Student: The target is the PHA granule-associated protein PhaP from Haloferax.

Target sequence: MSEQANPFTQFFQLQRRSIEQSQRSMHQGIEFQKQVTRMMVDGMKAQQSVSRKGTDFARTAVKSYFEMMDSSVPGDNRMYADVKDAMDEQFDSIDEMTEQTWDVMEESFEENADAMDEIMEQSLEYLDDATEVYLEGLQEIEETSAQVTPDTPE

Starting minibinder sequence: DSSDFDDFGFFSSDGSQGKSPSKFQDMWMRANEQAQSQLPRFANFLKSKFKQLREIKKVLKKMKNGDDDDDDDDLRKKLFKALKKLAS

Modelled complex:
Amino acid sequence: MSEQANPFTQFFQLQRRSIEQSQRSMHQGIEFQKQVTRMMVDGMKAQQSVSRKGTDFARTAVKSYFEMMDSSVPGDNRMYADVKDAMDEQFDSIDEMTEQTWDVMEESFEENADAMDEIMEQSLEYLDDATEVYLEGLQEIEETSAQVTPDTPE
Amino acid sequence: DSSDFDDFGFFSSDGSQGKSPSKFQDMWMRANEQAQSQLPRFANFLKSKFKQLREIKKVLKKMKNGDDDDDDDDLRKKLFKALKKLAS
Repeated sequence: MSEQANPFTQFFQLQRRSIEQSQRSMHQGIEFQKQVTRMMVDGMKAQQSVSRKGTDFARTAVKSYFEMMDSSVPGDNRMYADVKDAMDEQFDSIDEMTEQTWDVMEESFEENADAMDEIMEQSLEYLDDATEVYLEGLQEIEETSAQVTPDTPE
Repeated sequence: DSSDFDDFGFFSSDGSQGKSPSKFQDMWMRANEQAQSQLPRFANFLKSKFKQLREIKKVLKKMKNGDDDDDDDDLRKKLFKALKKLAS
């Protein structure tokens, strides 16, 4: 263990650690974005459920109002029955449009998120490969500096 | 007339029932842009490092070839100057 190290050995180790730390920071940022994406998909589905319950509450409130009004009209209430049926059909149409809107947006969001993940993964692979080439070049420079400056006191 | 249907407060849910699907997509796009800035930042950093590495290789090649017509002190100064750039 008494062999004389290249006087630049500590310098080159610092450069390797610096680039590796920057590379790790890049990877952590991309992984954090992937986690945010998953949370937003889950949050979007939770909000769809809340929206549906709100529409169901509105339908129930309207039906209750017409049932109370119906008690004030004696006899044959065919007109109120037709109105209740029309209101139900209106709420069914709103429910269908609401669910279709959420389904389209969820599918579009997931497709866009998957496409962006693929682009980011390809970029990460390219930059990881480029980083490896740099580290190999740095190693060559360290070895060459040892050949040309074996006893440099600096 | 039908244009007023969307203003009917009975079906408005943005105050108490949650967010529209398009709002989630906007939030994701903004967060994604922030994370994606790391890719070009690292790429530019790496490009700078490759350029500095190439400069160092040129000086070391001259020193290794042992061309005594070149001033050894001059080559040593060029090497340390190039190494200083790499460290910055």

Tutor: The structures and binding effects, however plausible, are computed rather than measured.

Student: Is the S13T+M27V+M63A+L86M variant a poorer binder than our template, the starting design?

Tutor: Yes, it is predicted to be poorer. In binder helix 2, M86 gains a backbone hydrogen bond with target Q15 but loses leucine's contact with target F11. In helix 1, V27 keeps target M40 and adds V83 and A86, while binder A63 still meets target V148. Loop position 13 has no lasting contact either way. No single cause stands out.

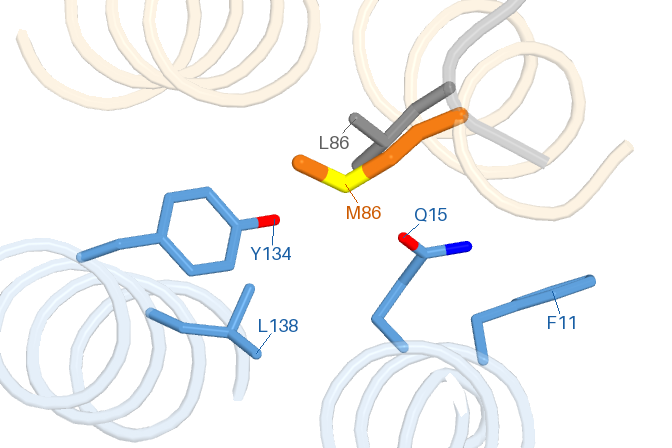
L86M is shown with the old side chain gray, the new one orange, and target F11, Q15, Y134 and L138 blue. Each close-up shows one of several predicted models, with close polar atoms joined by dashes; the discussion ignores those that don't recur across predictions.

Student: Is W28Q+F42M+F45W+L60I harmful or helpful?

Tutor: Harmful, the predictions suggest. In helix 1, binder W28 hydrogen-bonds to target T37 and rests against M40, F109, A113 and M116. Glutamine reaches only target N112 and F109, bonding to the latter's backbone. Binder M42 loses target I19, S22 and Q23, whereas W45 adds target M26 and I60 keeps leucine's partners. Removing two broad aromatic surfaces plausibly outweighs the gains.

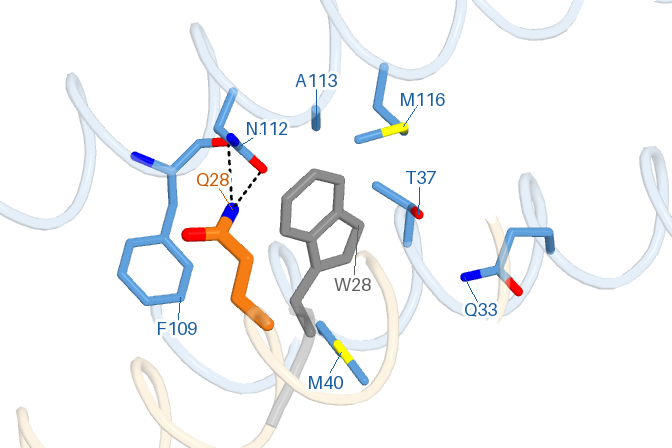
W28Q is shown among target residues including T37, M40, F109 and N112.

Student: Would you expect N32V+Q36H+A43S+L86V to help this binder engage the target?

Tutor: No, it is expected to hinder engagement greatly. In helix 1, valine cannot make N32's hydrogen bond to target Q33, and binder positions 36 and 43 still only graze the surface. The shorter V86 loses target Q15, and binder K57 loses its salt bridge to target E140. The losses may add up.

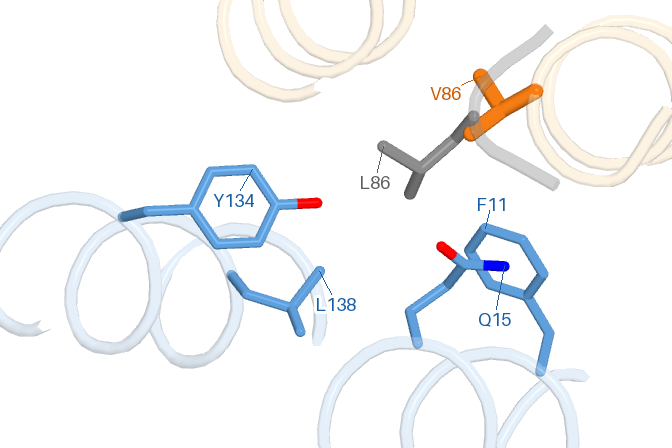
L86V appears beside target F11, Q15, Y134 and L138.

Student: Is F10L+S13A+M27L+L83H a poorer binder than the template?

Tutor: Yes, poorer as modelled. Binder L10, in the loop, gains target W102, L27 adds target V36, and A13 stays unengaged. In helix 2, H83 keeps target F8, F11 and F12, but polar histidine may suit those oily rings less than leucine does.

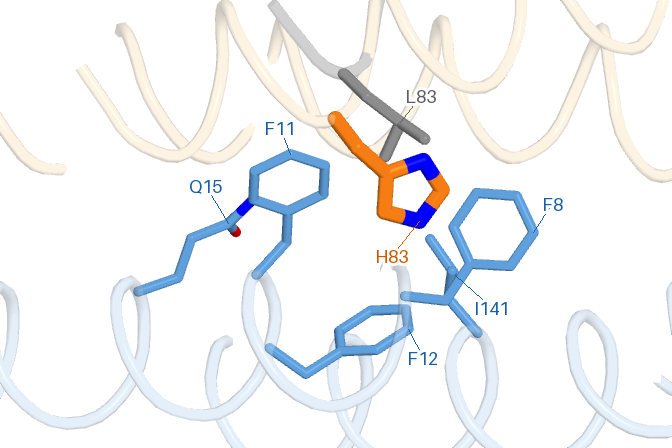
L83H is drawn with target F8, F11, F12, Q15 and I141.

Student: Does F42M+F50K+L60I+L86F harm or help?

Tutor: It is predicted to do great harm. No reliable bound arrangement emerges, so the new contacts are unknown. In the template, F50 on helix 1 lies against target A130, V133 and Y134. Putting a charge on that largely nonpolar patch while removing binder F42's ring could be costly.

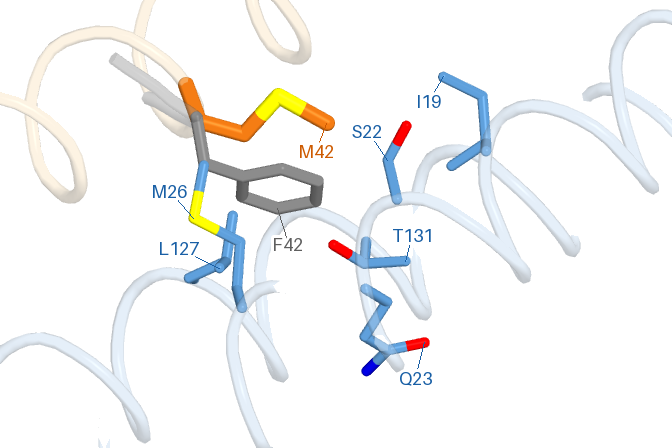
F42M is shown with target I19, S22, Q23, M26, L127 and T131.

Student: Would you expect F5Y+L46M to help engagement?

Tutor: No, the prediction is that it hinders it. Binder loop position 5 has no stable partner before or after. Midway along helix 1, L46 fits among target I19, A130, T131 and Y134, and methionine retains only I19 and Y134. Leucine's branched tip probably fills this site better.

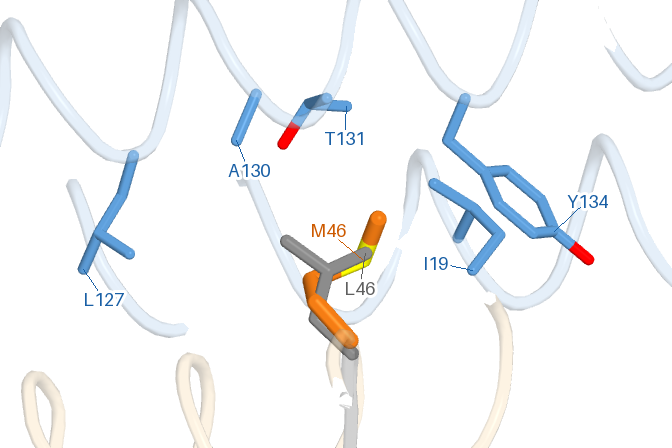
L46M appears among target I19, L127, A130, T131 and Y134.

Student: Does N32S+L39M+D71E+F80M bind more poorly than the template?

Tutor: No, predicted binding is about equivalent, and the template stays. Binder S32 loses the hydrogen bond to target Q33. In helix 1, M39 keeps target M26, I30, M120 and S123 and trades L124 for L127. In helix 2, M80 keeps target F8 and trades E154 for F11, while binder position 71 stays unengaged. Exchanging one hydrophobic side chain for another seems tolerable here.

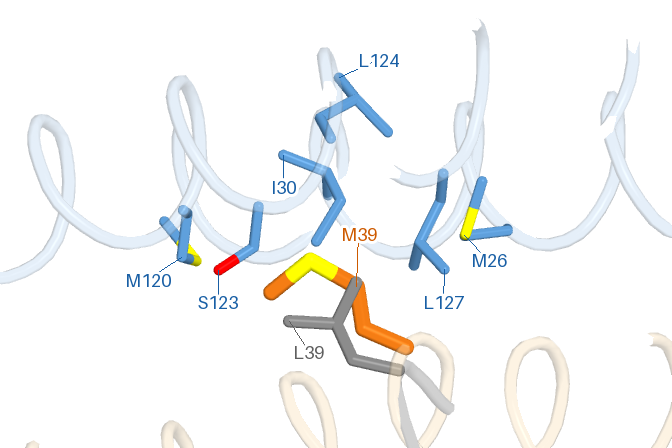
L39M is drawn with target M26, I30, M120, S123, L124 and L127.

Student: Is F24M+Q36M harmful or helpful?

Tutor: Helpful, by the prediction, so this becomes the template. Both sit in helix 1. Where binder Q36 only brushes target M116 and M120, methionine settles against them. Binder M24 keeps target G43 and M44 and exchanges Q47 for M40. Flexible, nonpolar side chains plausibly suit these methionine-rich patches, though neither mutation can be credited alone.

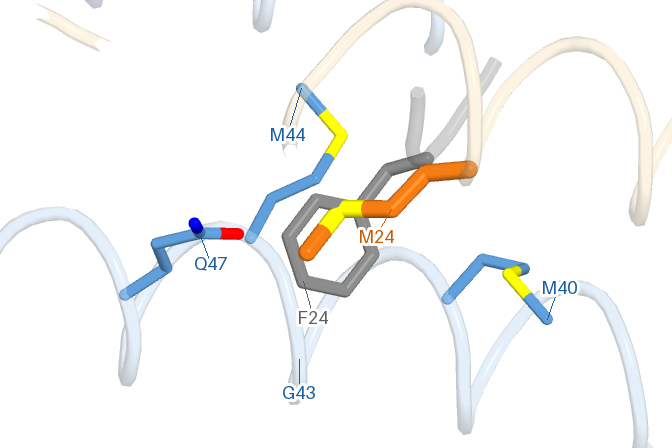
F24M is shown beside target M40, G43, M44 and Q47.

Student: Would you expect S20K+M24I+K57N+A87S to help the binder engage?

Tutor: No, modelled engagement is weaker. In helix 1, K20 loses serine's hydrogen bond to target Q47, I24 retains only target M40, and uncharged N57 cannot form the salt bridge to target E140. In helix 2, S87 gives up alanine's contact with target F11. Each mutation removes something, so the cost may be shared.

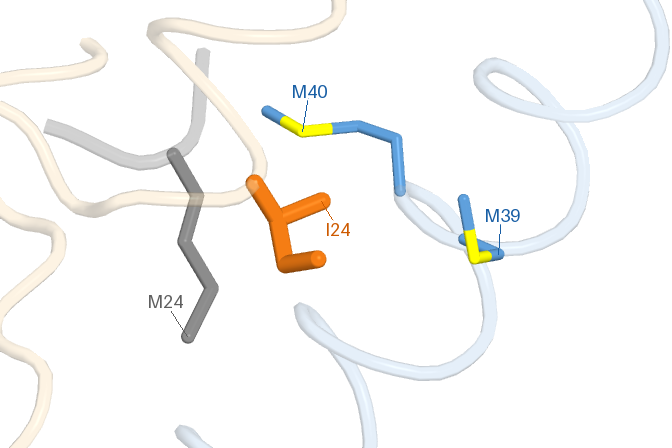
M24I appears near target M39 and M40, with the old binder overlaid on the new pose.

Student: Is F42Y+F50W+F80N+A87K a poorer binder than the template?

Tutor: Yes, it is computed to be poorer. Binder Y42 gains a hydrogen bond to target T131 but loses I19. Binder W50 and K87 keep their predecessors' partners, and N80 just skims target F8. Elsewhere, binder L46 loses target I19, I56 loses target I141, and K57's salt bridge breaks, so the larger side chains may disturb the overall fit.

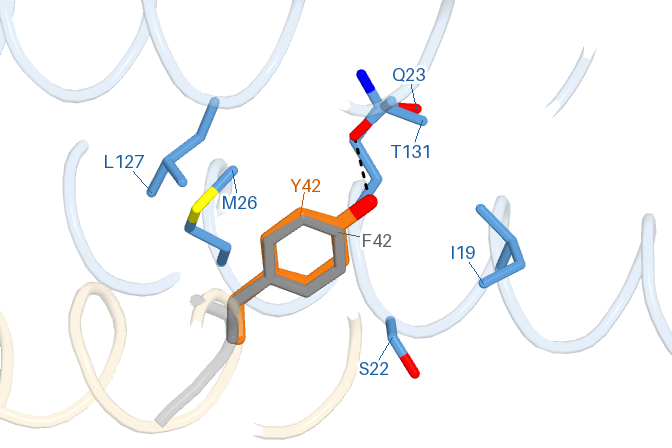
F42Y is drawn with target I19, S22, Q23, M26, L127 and T131.

Student: Is A43M+L46I harmful or helpful?

Tutor: Apparently harmful, as modelled. Binder M43 makes fuller contact with target L127 than alanine does, but I46 loses target A130 and T131, just as methionine does there. Isoleucine is leucine's size but branches nearer the backbone, which suggests that shape matters at this position.

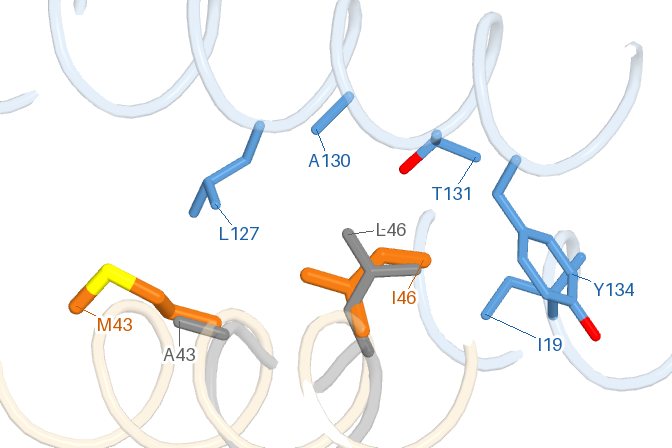
L46I and A43M are shown among target I19, L127, A130, T131 and Y134.

Student: Should F5H+N32L+L46Y+L53Y help engagement?

Tutor: No, it is predicted to hinder it severely, leaving no trustworthy placement of the binder. The template's L53, in helix 1, nestles among target Y134, G137, L138 and I141. Tyrosines there and at binder position 46 may be too bulky, and L32 cannot keep asparagine's hydrogen bond, but no new contacts are available to confirm either idea.

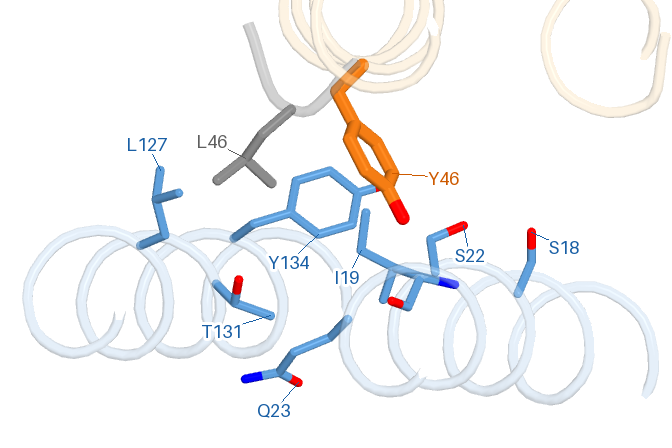
L46Y is overlaid on the earlier design's pose, near target residues including I19, L127, T131 and Y134.

Student: Is F8K+P21I+K57T+L60H a poorer binder than the template?

Tutor: Yes, much poorer in the prediction. Late in helix 1, L60 touches target I141, T144 and S145, whereas histidine keeps only T144. Binder T57 loses the salt bridge and hardly reaches target I141. Binder I21 switches from target M105 to W102, and loop residue K8 loses a faint contact with target Q47. Looser packing around target I141 may contribute.

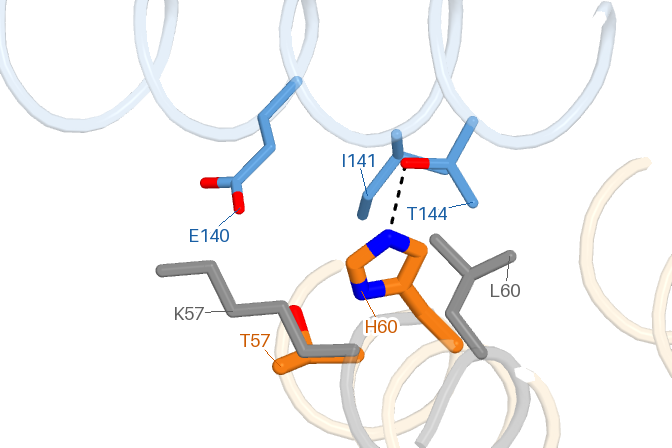
L60H and K57T appear with target E140, I141 and T144, with the old binder overlaid on the new pose.

Student: Does D7P+N32S+F45M+L83M harm or help?

Tutor: It helps predicted binding, and all four mutations join the template. In the binder's loop, P7 meets target M105, where aspartate has no steady partner. Binder S32 hydrogen-bonds to target Q33 in this setting, M45 keeps target I19 and S22, and M83 keeps target F8 and F11 but loses F12. Proline may steady the loop while adding nonpolar contact, though its effect is not isolated. The gain comes despite losing binder K57's salt bridge.

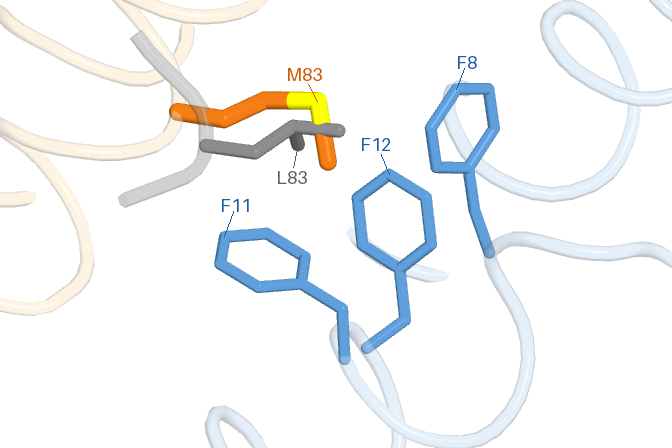
L83M is shown beside target F8, F11 and F12.

Student: Would you expect M24Y+S32Y+F42Y+M83Q to help the binder engage?

Tutor: No, engagement is expected to suffer greatly. Binder Y24 leaves target M40 for G43 and Q47, Y32 loses the bond to target Q33, and Q83 loses target F11. Although Y42 bonds to target T131, the binder shifts and its A31 parts from target F32, Q33 and V36. The added rings may keep helix 1 from seating closely.

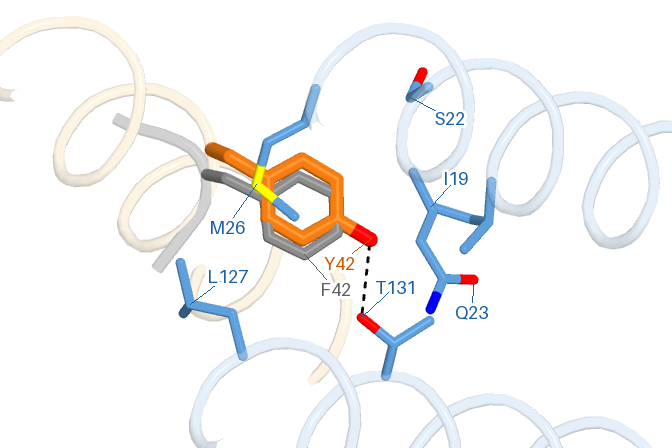
F42Y appears among target I19, S22, Q23, M26, L127 and T131.

Student: Does A35L+L39T+F42Y+K57R bind more poorly than the template?

Tutor: Yes, predicted binding is poorer. Binder L39 sits among target M26, I30, M120, S123, L124 and L127, a mostly hydrophobic pocket that small, polar threonine scarcely reaches. The binder shifts, with L35 meeting target F32, Q33 and V36. Binder Y42 bonds to target T131 and R57 pairs with target E140, but these gains seemingly cannot replace the lost packing.

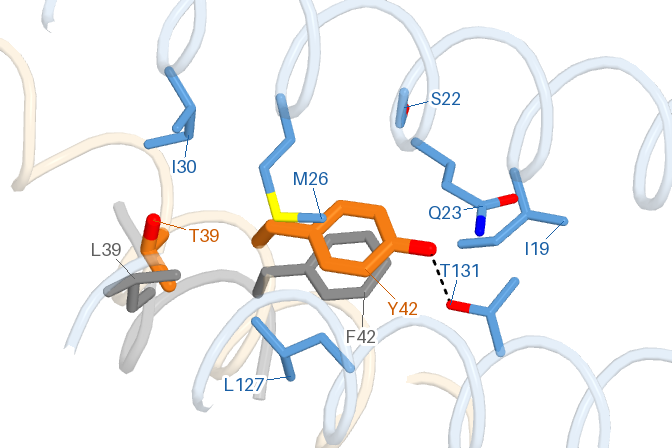
F42Y and L39T are drawn with target residues including M26, I30, L127 and T131.

Student: Is L46D+R76F harmful or helpful?

Tutor: Very harmful, by the prediction, with no dependable bound structure. The template's R76, in helix 2, has no regular partner, so suspicion falls on L46D. It would bury a negative charge near target I19 and Y134, and taking a charge out of water is costly.

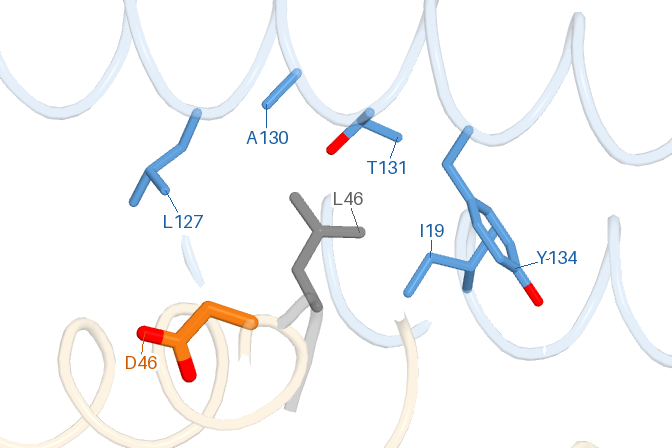
L46D is overlaid on the earlier design's pose, beside target I19, L127, A130, T131 and Y134.

Student: Would you expect F42Y+K64Q to help engagement?

Tutor: No, modelled engagement seems unaffected, and the template stays. Binder Y42 keeps phenylalanine's partners and adds the hydrogen bond to target T131. Late in helix 1, Q64 keeps target V148 but loses lysine's bond to target Q147. The effects may cancel, or both may be small.

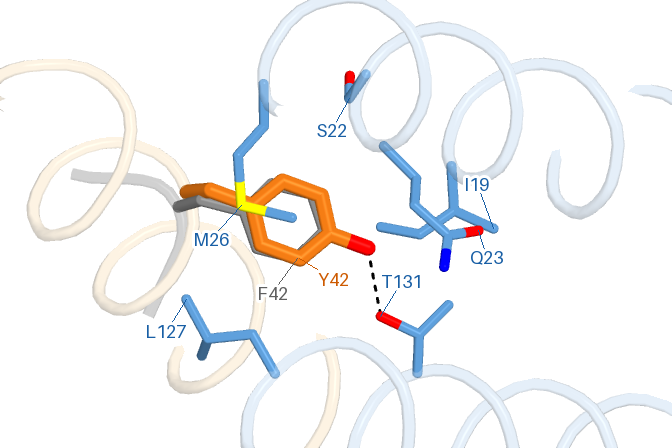
F42Y is shown with target I19, S22, Q23, M26, L127 and T131.

Student: Which design comes out best overall?

Tutor: The one carrying F24M+Q36M and D7P+N32S+F45M+L83M. It is predicted to bind better than the start, with a confidently modelled interface.

Final sequence: DSSDFDPFGFFSSDGSQGKSPSKMQDMWMRASEQAMSQLPRFANMLKSKFKQLREIKKVLKKMKNGDDDDDDDDLRKKLFKAMKKLAS

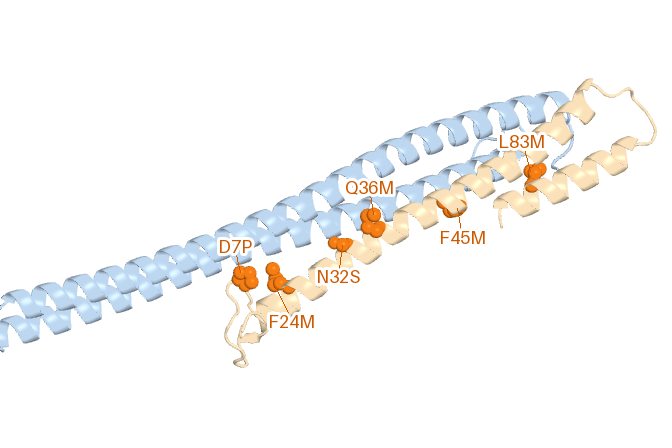
The whole final complex shows the target pale blue and the binder pale orange, with side chains that differ from the start as orange spheres.

Student: What does this target want from a binder?

Tutor: The predictions favor a long hydrophobic face on binder helix 1. That means tryptophan at 28, leucine or methionine at 39, a ring such as phenylalanine or tyrosine at 42, phenylalanine at 50, and leucines at 46, 53 and 60. Every variant replacing L46 fares worse, although mutations always come in groups, so lessons about single positions remain inferences.

They also favor binder methionines at 24 and 36, facing the target's own methionines, and the combination of P7, S32, M45 and M83. On helix 2, nonpolar residues at 83, 86 and 87 suit the patch around target F11.

They argue against charged or polar replacements at the hydrophobic anchors, and against adding several bulky rings along helix 1. An extra hydrogen bond or salt bridge does not appear to make up for lost packing.